User: The target is a DUF3006 family protein from Ruminococcus: MIIIDRFEGSLAVLETDDGMINVERSLLPENAAEGDVLVYDGSWTVDTTATEQRRERTRKRLKRLLNKTDKRGKND

The starting nanobody, numbered sequentially along its chain, is: EVQLVESGGGLVQPGGSLRLSCAASGFTGLFPGMAWYRQAPGKGRELVAGIVLFGGTNYADSVKGRFTISRDNAKNTLYLQMNSLRPEDTAVYYCAASSLYTTPREVTYDYWGQGTLVTVSS

Modelled complex:
């Protein structure tokens, strides 16, 4: 899985299974955003299905955390 | 500091084989592209073989079928297996690496080794 970790000026930093790589931002789709899942098949494209699935898992995790009661006292 | 250090060069007879290695140190992350270049006496530096993450391998026509490029990402190490060597393969061989992913046709190499001499002579 290849994920846009962050943008740094003209560069995008991608998280890959083998480590972090730098890519020229202009090689990515114009609508690509941090956290998007990418696929490479001769060019870079956003995997919209995988991106949405990843974002839904994050949204569900946050919802669970917000509904939790802190058993150790006041949550700062 | 990033360093590329080649090894495995030497004197070999025509038809022989050598295996070059290039050890990388000092780089955080993964090189998207690596390559071997060579420079014969009195000539310009030329591409021998390249290997690009997601883009496969490419070879100069003069070495296709005789040379094989490979890499070990866990060790950040590049290899060149050279078989069926000819006197025209005599050159200093340089390891090159790119810190930036580009297309396979437009790789810009920003790190270079010192070179290892390969001499093919009877």
């Amino acid at each position: 899985m290849i994920i846009i970790d962050r943008f740094e000026g003209s560069l995008a930093v991608l998280e890959t299974d083998d480590g972090m790589i730098n890519v020229e931002r202009s090689l990515l789709p114009e609508n690509a955003a941090e956290g998007d899942v990418l696929v490479y098949d001769g060019s870079w494209t956003v995997d919209t299905t995988a991106t949405e699935q990843r974002r839904e898992r994050t949204r569900k995790r946050l919802k669970r955390l917000l509904n939790k009661t802190d058993k150790r006292g006041k949550n700062d | 500091e990033v360093q590329l250090v080649e090894s495995g060069g030497g004197l070999v007879q025509p038809g022989g084989s050598l295996r070059l290695s290039c050890a990388a140190s000092g780089f955080t992350g993964l090189f998207p592209g690596m390559a071997w270049y060579r420079q014969a006496p009195g000539k310009g530096r030329e591409l021998v073989a390249g290997i690009v993450l997601f883009g496969g391998t490419n070879y100069a026509d003069s070495v296709k079928g005789r040379f094989t490029i490979s890499r070990d990402n866990a060790k950040n190490t590049l290899y060149l297996q050279m078989n069926s060597l000819r006197p025209e393969d005599t050159a200093v061989y340089y390891c090159a690496a790119s810190s930036l992913y580009t297309t396979p046709r437009e790789v810009t190499y920003d790190y270079w080794g010192q070179g290892t001499l390969v001499t093919v002579s009877s």

Advisor: Structures and outcomes alike are computed rather than measured, with each effect drawn from comparing predicted interfaces.

User: True or false: P104V in CDR3 costs the nanobody some binding.

Advisor: False; predicted binding is retained. Pro104 only grazes the target's Tyr40, and the valine variant cannot be placed reliably, so contacts explain little. The starting design stays as the baseline.

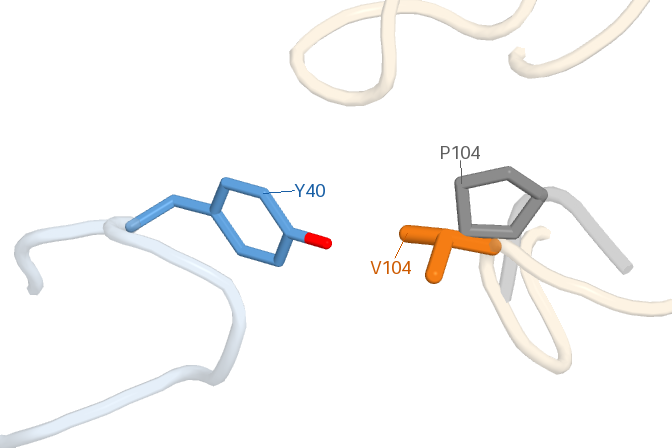
P104V is shown beside target Tyr40, with the old side chain gray, the new one orange and the target's residues blue. Each close-up shows one of several predicted models, with close polar atoms joined by dashes; a bond that most other predictions lack is treated as absent in the text.

User: What does G29F in CDR1 do to binding?

Advisor: It enhances predicted binding. Gly29 just brushes the target's Met20, whereas Phe29 lies against Val13, Met20, Ile21 and Asn22. The ring probably covers a largely nonpolar patch that glycine leaves open. This swap joins the baseline.

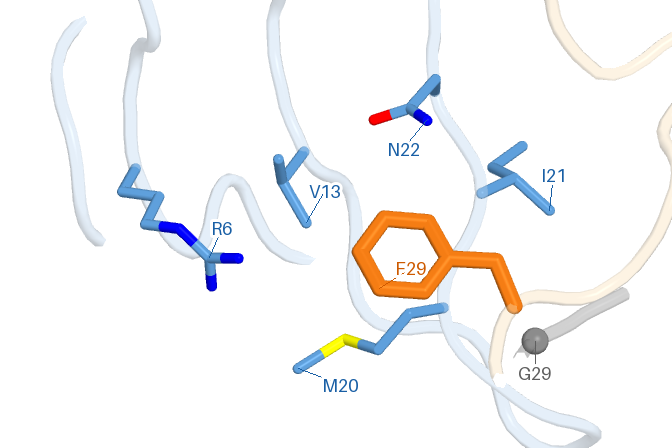
G29F is shown with target Arg6, Val13, Met20, Ile21 and Asn22.

User: Does F54M in CDR2 disrupt association with the target?

Advisor: Yes, modelled association weakens, so Phe54 stays. Both side chains meet the target's Ile2, Tyr40 and Trp44, so the contacts alone give no reason. A rigid ring may suit those aromatic neighbours better than a flexible chain.

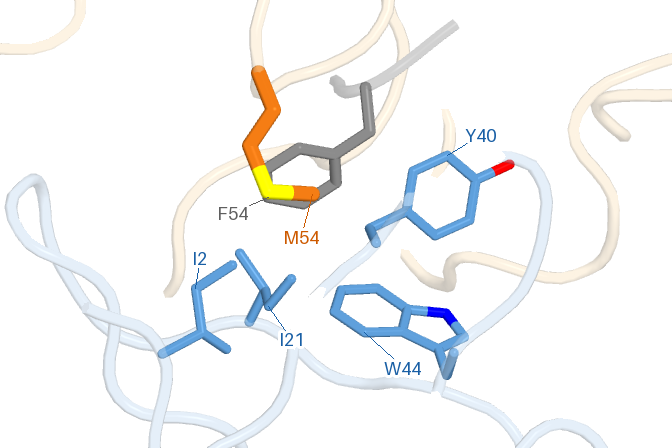
F54M is shown with target Ile2, Ile21, Tyr40 and Trp44.

User: How does Y101W in CDR3 rank against the baseline?

Advisor: Above it in predicted binding, and the swap is carried forward. Trp101 keeps tyrosine's backbone hydrogen bonds to the target's Asn22 and Glu24 and its contacts with Val23 and Leu27. It gives up a hydrogen bond to Tyr40 but presses against Ile21, Tyr40 and Trp44, suggesting that the larger ring fills this hydrophobic site better.

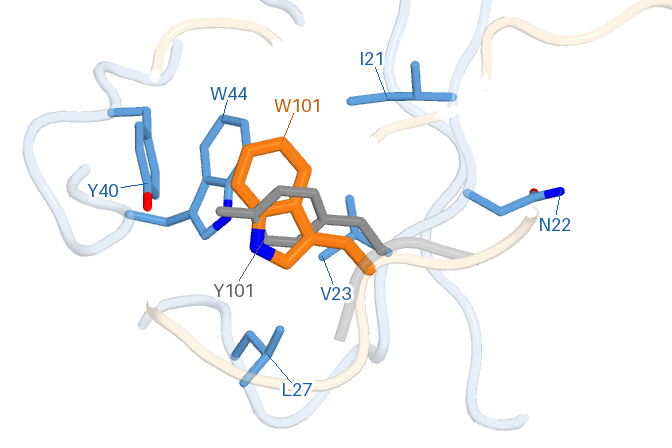
Y101W is shown with target Ile21, Asn22, Val23, Leu27, Tyr40 and Trp44.

User: Would the L30K variant, changed in CDR1, bind less well than the baseline?

Advisor: Yes, it is predicted to bind far less well, and Leu30 stays. Lysine keeps the backbone hydrogen bond to the target's Met20 and the contacts with Asp18 and Gly19, but loses Ile21. Nearby Asp18 apparently offers the positive charge too little to repay the lost nonpolar contact.

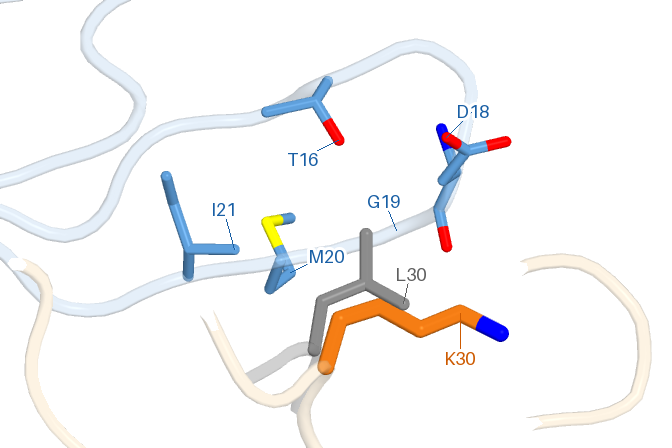
L30K is shown with target Thr16, Asp18, Gly19, Met20 and Ile21.

User: True or false: F54V costs the nanobody some binding.

Advisor: True, predicted binding drops, and the baseline stands. Valine still meets the target's Ile2, Tyr40 and Trp44, but not Thr16, which Phe54 reaches in this baseline. As with methionine, the missing ring is a plausible cause.

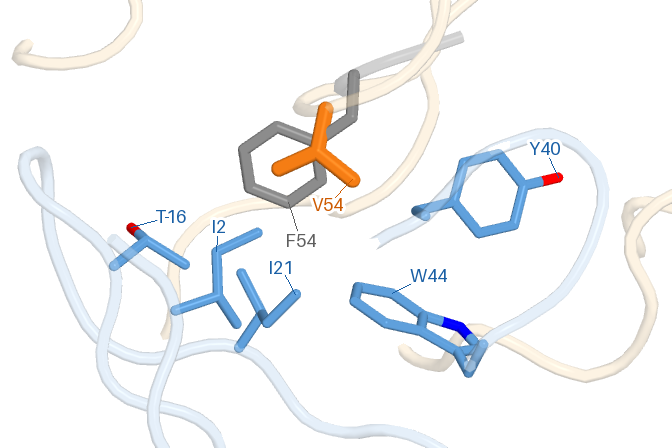
F54V is shown with target Ile2, Thr16, Ile21, Tyr40 and Trp44.

User: Summarise the effect of L100N in CDR3.

Advisor: Predicted binding is greatly reduced, so Leu100 stays. Leucine rests against the target's Leu11, Asn22, Val23 and Glu24, all in strands. The variant has no dependable modelled position, but a polar amide is probably a poor substitute on this partly hydrophobic surface.

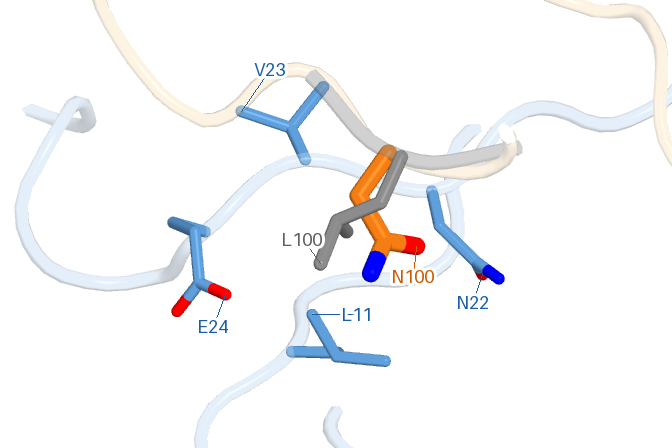
L100N is shown with target Leu11, Asn22, Val23 and Glu24.

User: Does R105G in CDR3 disrupt association?

Advisor: No, predicted association is essentially unaffected. Neither residue makes a consistent contact with the target, which may be why losing a long, charged side chain matters so little. The baseline keeps Arg105.

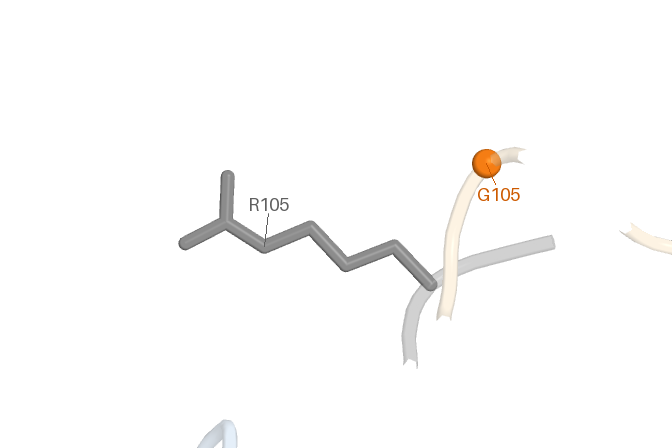
R105G is shown with the old binder laid onto the new pose and no target residue near enough to draw.

User: Where does L30F rank against the baseline?

Advisor: Above it in the predictions, so Phe30 is adopted. Both residues touch the target's Asp18, Gly19 and Ile21 and form a backbone hydrogen bond with Met20. These unchanged partners do not explain the gain, though the broader ring may cover them more fully.

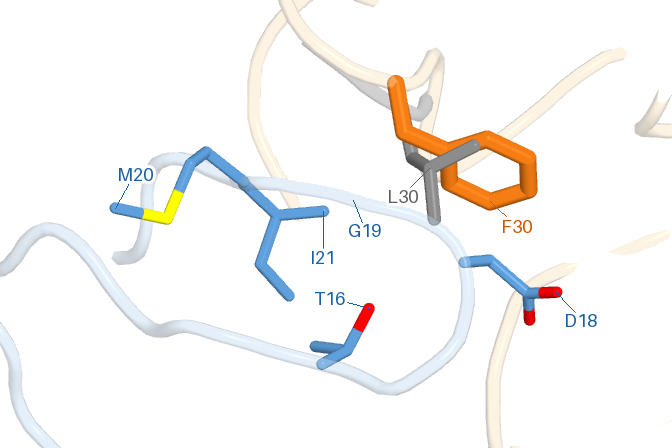
L30F is shown with target Thr16, Asp18, Gly19, Met20 and Ile21.

User: Would the L100Y variant bind less well?

Advisor: Yes, weaker binding is expected, and Leu100 remains. Tyrosine keeps the target's Asn22 and Glu24 but loses Val23. Elsewhere, binder Phe54 parts from target Thr16, and binder Trp101 from target Ile21. Together with the asparagine step, this suggests that the site prefers a moderately sized aliphatic group.

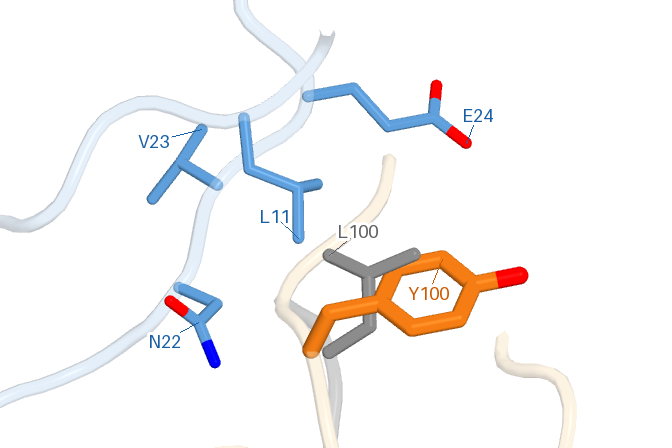
L100Y is shown with target Leu11, Asn22, Val23 and Glu24.

User: True or false: W101M costs some binding.

Advisor: True, and the predicted loss is large. Methionine makes backbone hydrogen bonds to the target's Asn22 and Glu24, but of tryptophan's packing partners it keeps only Val23. Binder Phe54 also loses target Thr16. The binder's Leu100, Thr102 and Pro104 pick up target Leu11, Glu24 and Leu27 respectively, apparently too little to replace the ring. Trp101 stays.

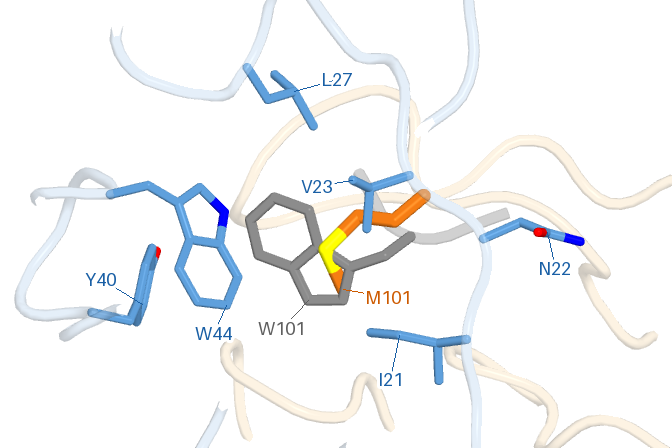
W101M is shown with target Ile21, Asn22, Val23, Leu27, Tyr40 and Trp44.

User: What is the binding consequence of W101Y on this baseline?

Advisor: Predicted binding is reduced, so the swap is dropped. Tyrosine holds the backbone bond to the target's Asn22 and touches Val23 and Trp44, but misses Ile21, Leu27 and Tyr40. Binder Pro104 gains target Tyr40, while binder Phe54 loses target Thr16. The smaller ring seems to do only part of tryptophan's job.

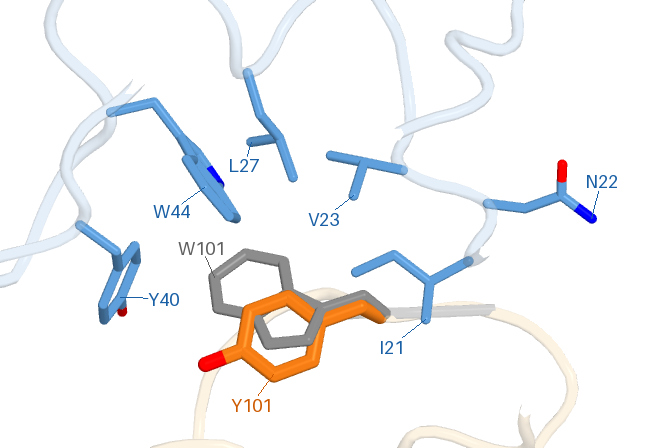
W101Y is shown with target Ile21, Asn22, Val23, Leu27, Tyr40 and Trp44.

User: Does F29Y disrupt association?

Advisor: No, modelled association is about the same. Tyrosine keeps the target's Val13, Met20 and Asn22, loses Ile21 and adds a hydrogen bond to Arg6. The gain and loss may cancel. Phe29 remains in the baseline.

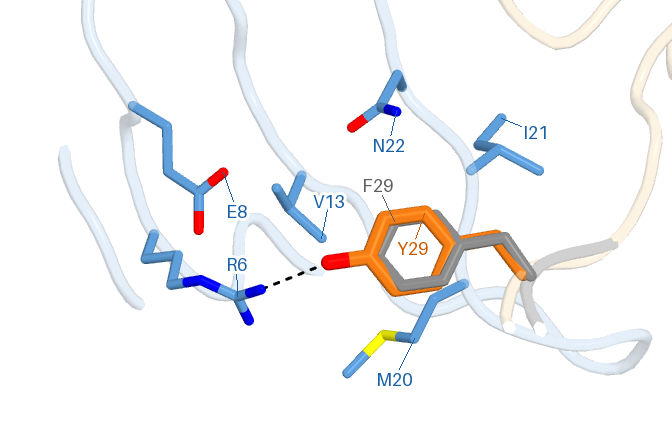
F29Y is shown with target Arg6, Glu8, Val13, Met20, Ile21 and Asn22.

User: How should W101N be ranked against the baseline?

Advisor: Far below it in predicted binding, so Trp101 is kept. The variant's placement is too uncertain to assign contacts. A small polar side chain presumably cannot span the target's Ile21, Val23, Leu27, Tyr40 and Trp44 as tryptophan does.

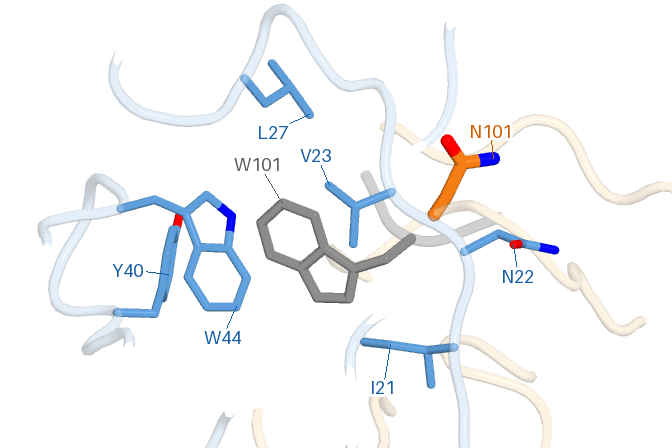
The W101N variant is laid onto the earlier design's pose, with target Ile21, Asn22, Val23, Leu27, Tyr40 and Trp44.

User: Would the F30Q variant bind less well?

Advisor: Yes, its computed binding is weaker, and Phe30 stays. Glutamine keeps the backbone bond to the target's Met20 and touches Ile21, but trades packing against Asp18 and Gly19 for a hydrogen bond to the Asp18 backbone. Binder Leu53 and Trp101 both lose target Ile21, and Trp101 also loses target Leu27, so the phenyl ring may help seat the other loops.

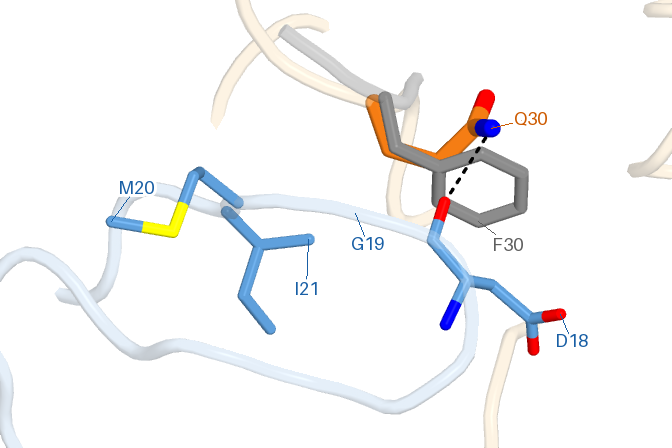
F30Q is shown with target Asp18, Gly19, Met20 and Ile21.

User: True or false: G55A in CDR2 costs some binding.

Advisor: False; it gains predicted binding and enters the baseline. Gly55 has no lasting contact with the target, and alanine only skims its Tyr40. So light a touch hardly explains the gain, though alanine might also stiffen the loop beside binder Phe54.

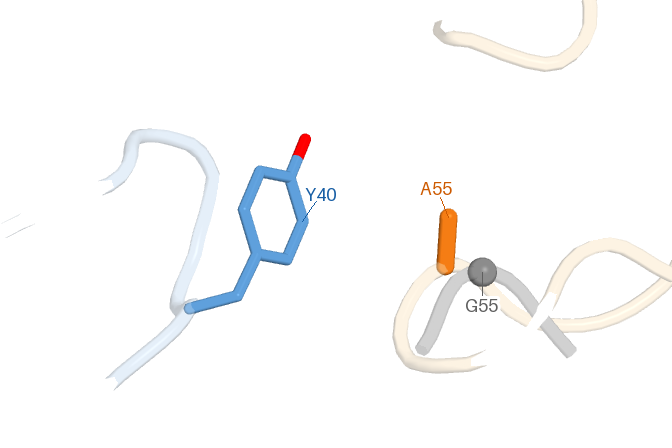
G55A is shown with target Tyr40.

User: Summarise what P32M in CDR1 does to binding.

Advisor: Predicted binding falls sharply, so Pro32 stays. Proline sits against the target's Ile21, while the variant yields no trustworthy arrangement to compare. The compact ring may both fit this spot and hold CDR1 in shape.

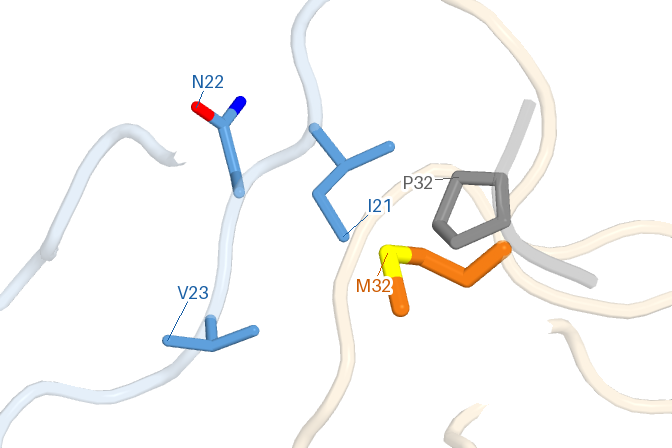
P32M is shown with target Ile21, Asn22 and Val23.

User: Which design ranks best overall?

Advisor: The G29F/L30F/G55A/Y101W variant, which has a confidently modelled interface and ranks far above the start in predicted binding.

Its sequence is: EVQLVESGGGLVQPGGSLRLSCAASGFTFFFPGMAWYRQAPGKGRELVAGIVLFAGTNYADSVKGRFTISRDNAKNTLYLQMNSLRPEDTAVYYCAASSLWTTPREVTYDYWGQGTLVTVSS

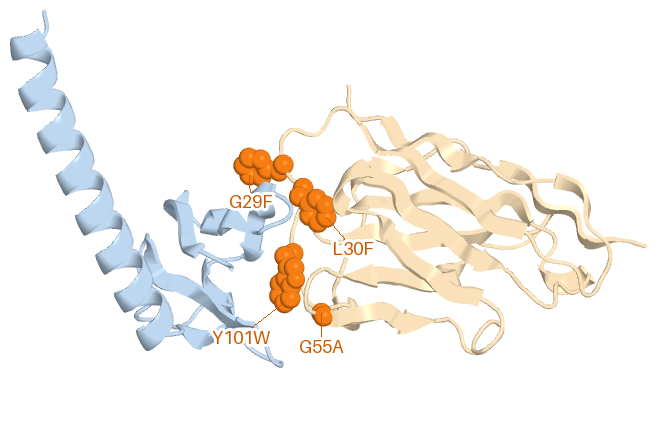
The whole final complex is shown with the target pale blue, the binder pale orange and the side chains of G29F/L30F/G55A/Y101W as orange spheres.

User: What does this target want from a binder?

Advisor: The predictions favor hydrophobic cover along the target strand from Gly19 to Glu24, anchored by backbone hydrogen bonds from binder positions 30 and 101 to target Met20 and Asn22. The target's Ile21 is central, touched by the binder's Phe29, Phe30, Pro32, Leu53 and Trp101. Binder framework residue Asn73 adds a hydrogen bond to target Asp18, though no step tests it or Leu53.

On the binder, the predictions favor tryptophan at 101 and phenylalanine at 54, both against the target's Tyr40 and Trp44. They also favor phenylalanine or tyrosine at 29, phenylalanine at 30, proline at 32, alanine at 55 and leucine at 100. The swaps tried at 104 and 105 make little difference.

They argue against lysine or glutamine at 30, asparagine at 100 or 101, and giving up the rings at 32, 54 or 101. Bulk alone is not enough, since tyrosine ranks below leucine at 100: each side chain seems to need the shape of its own patch.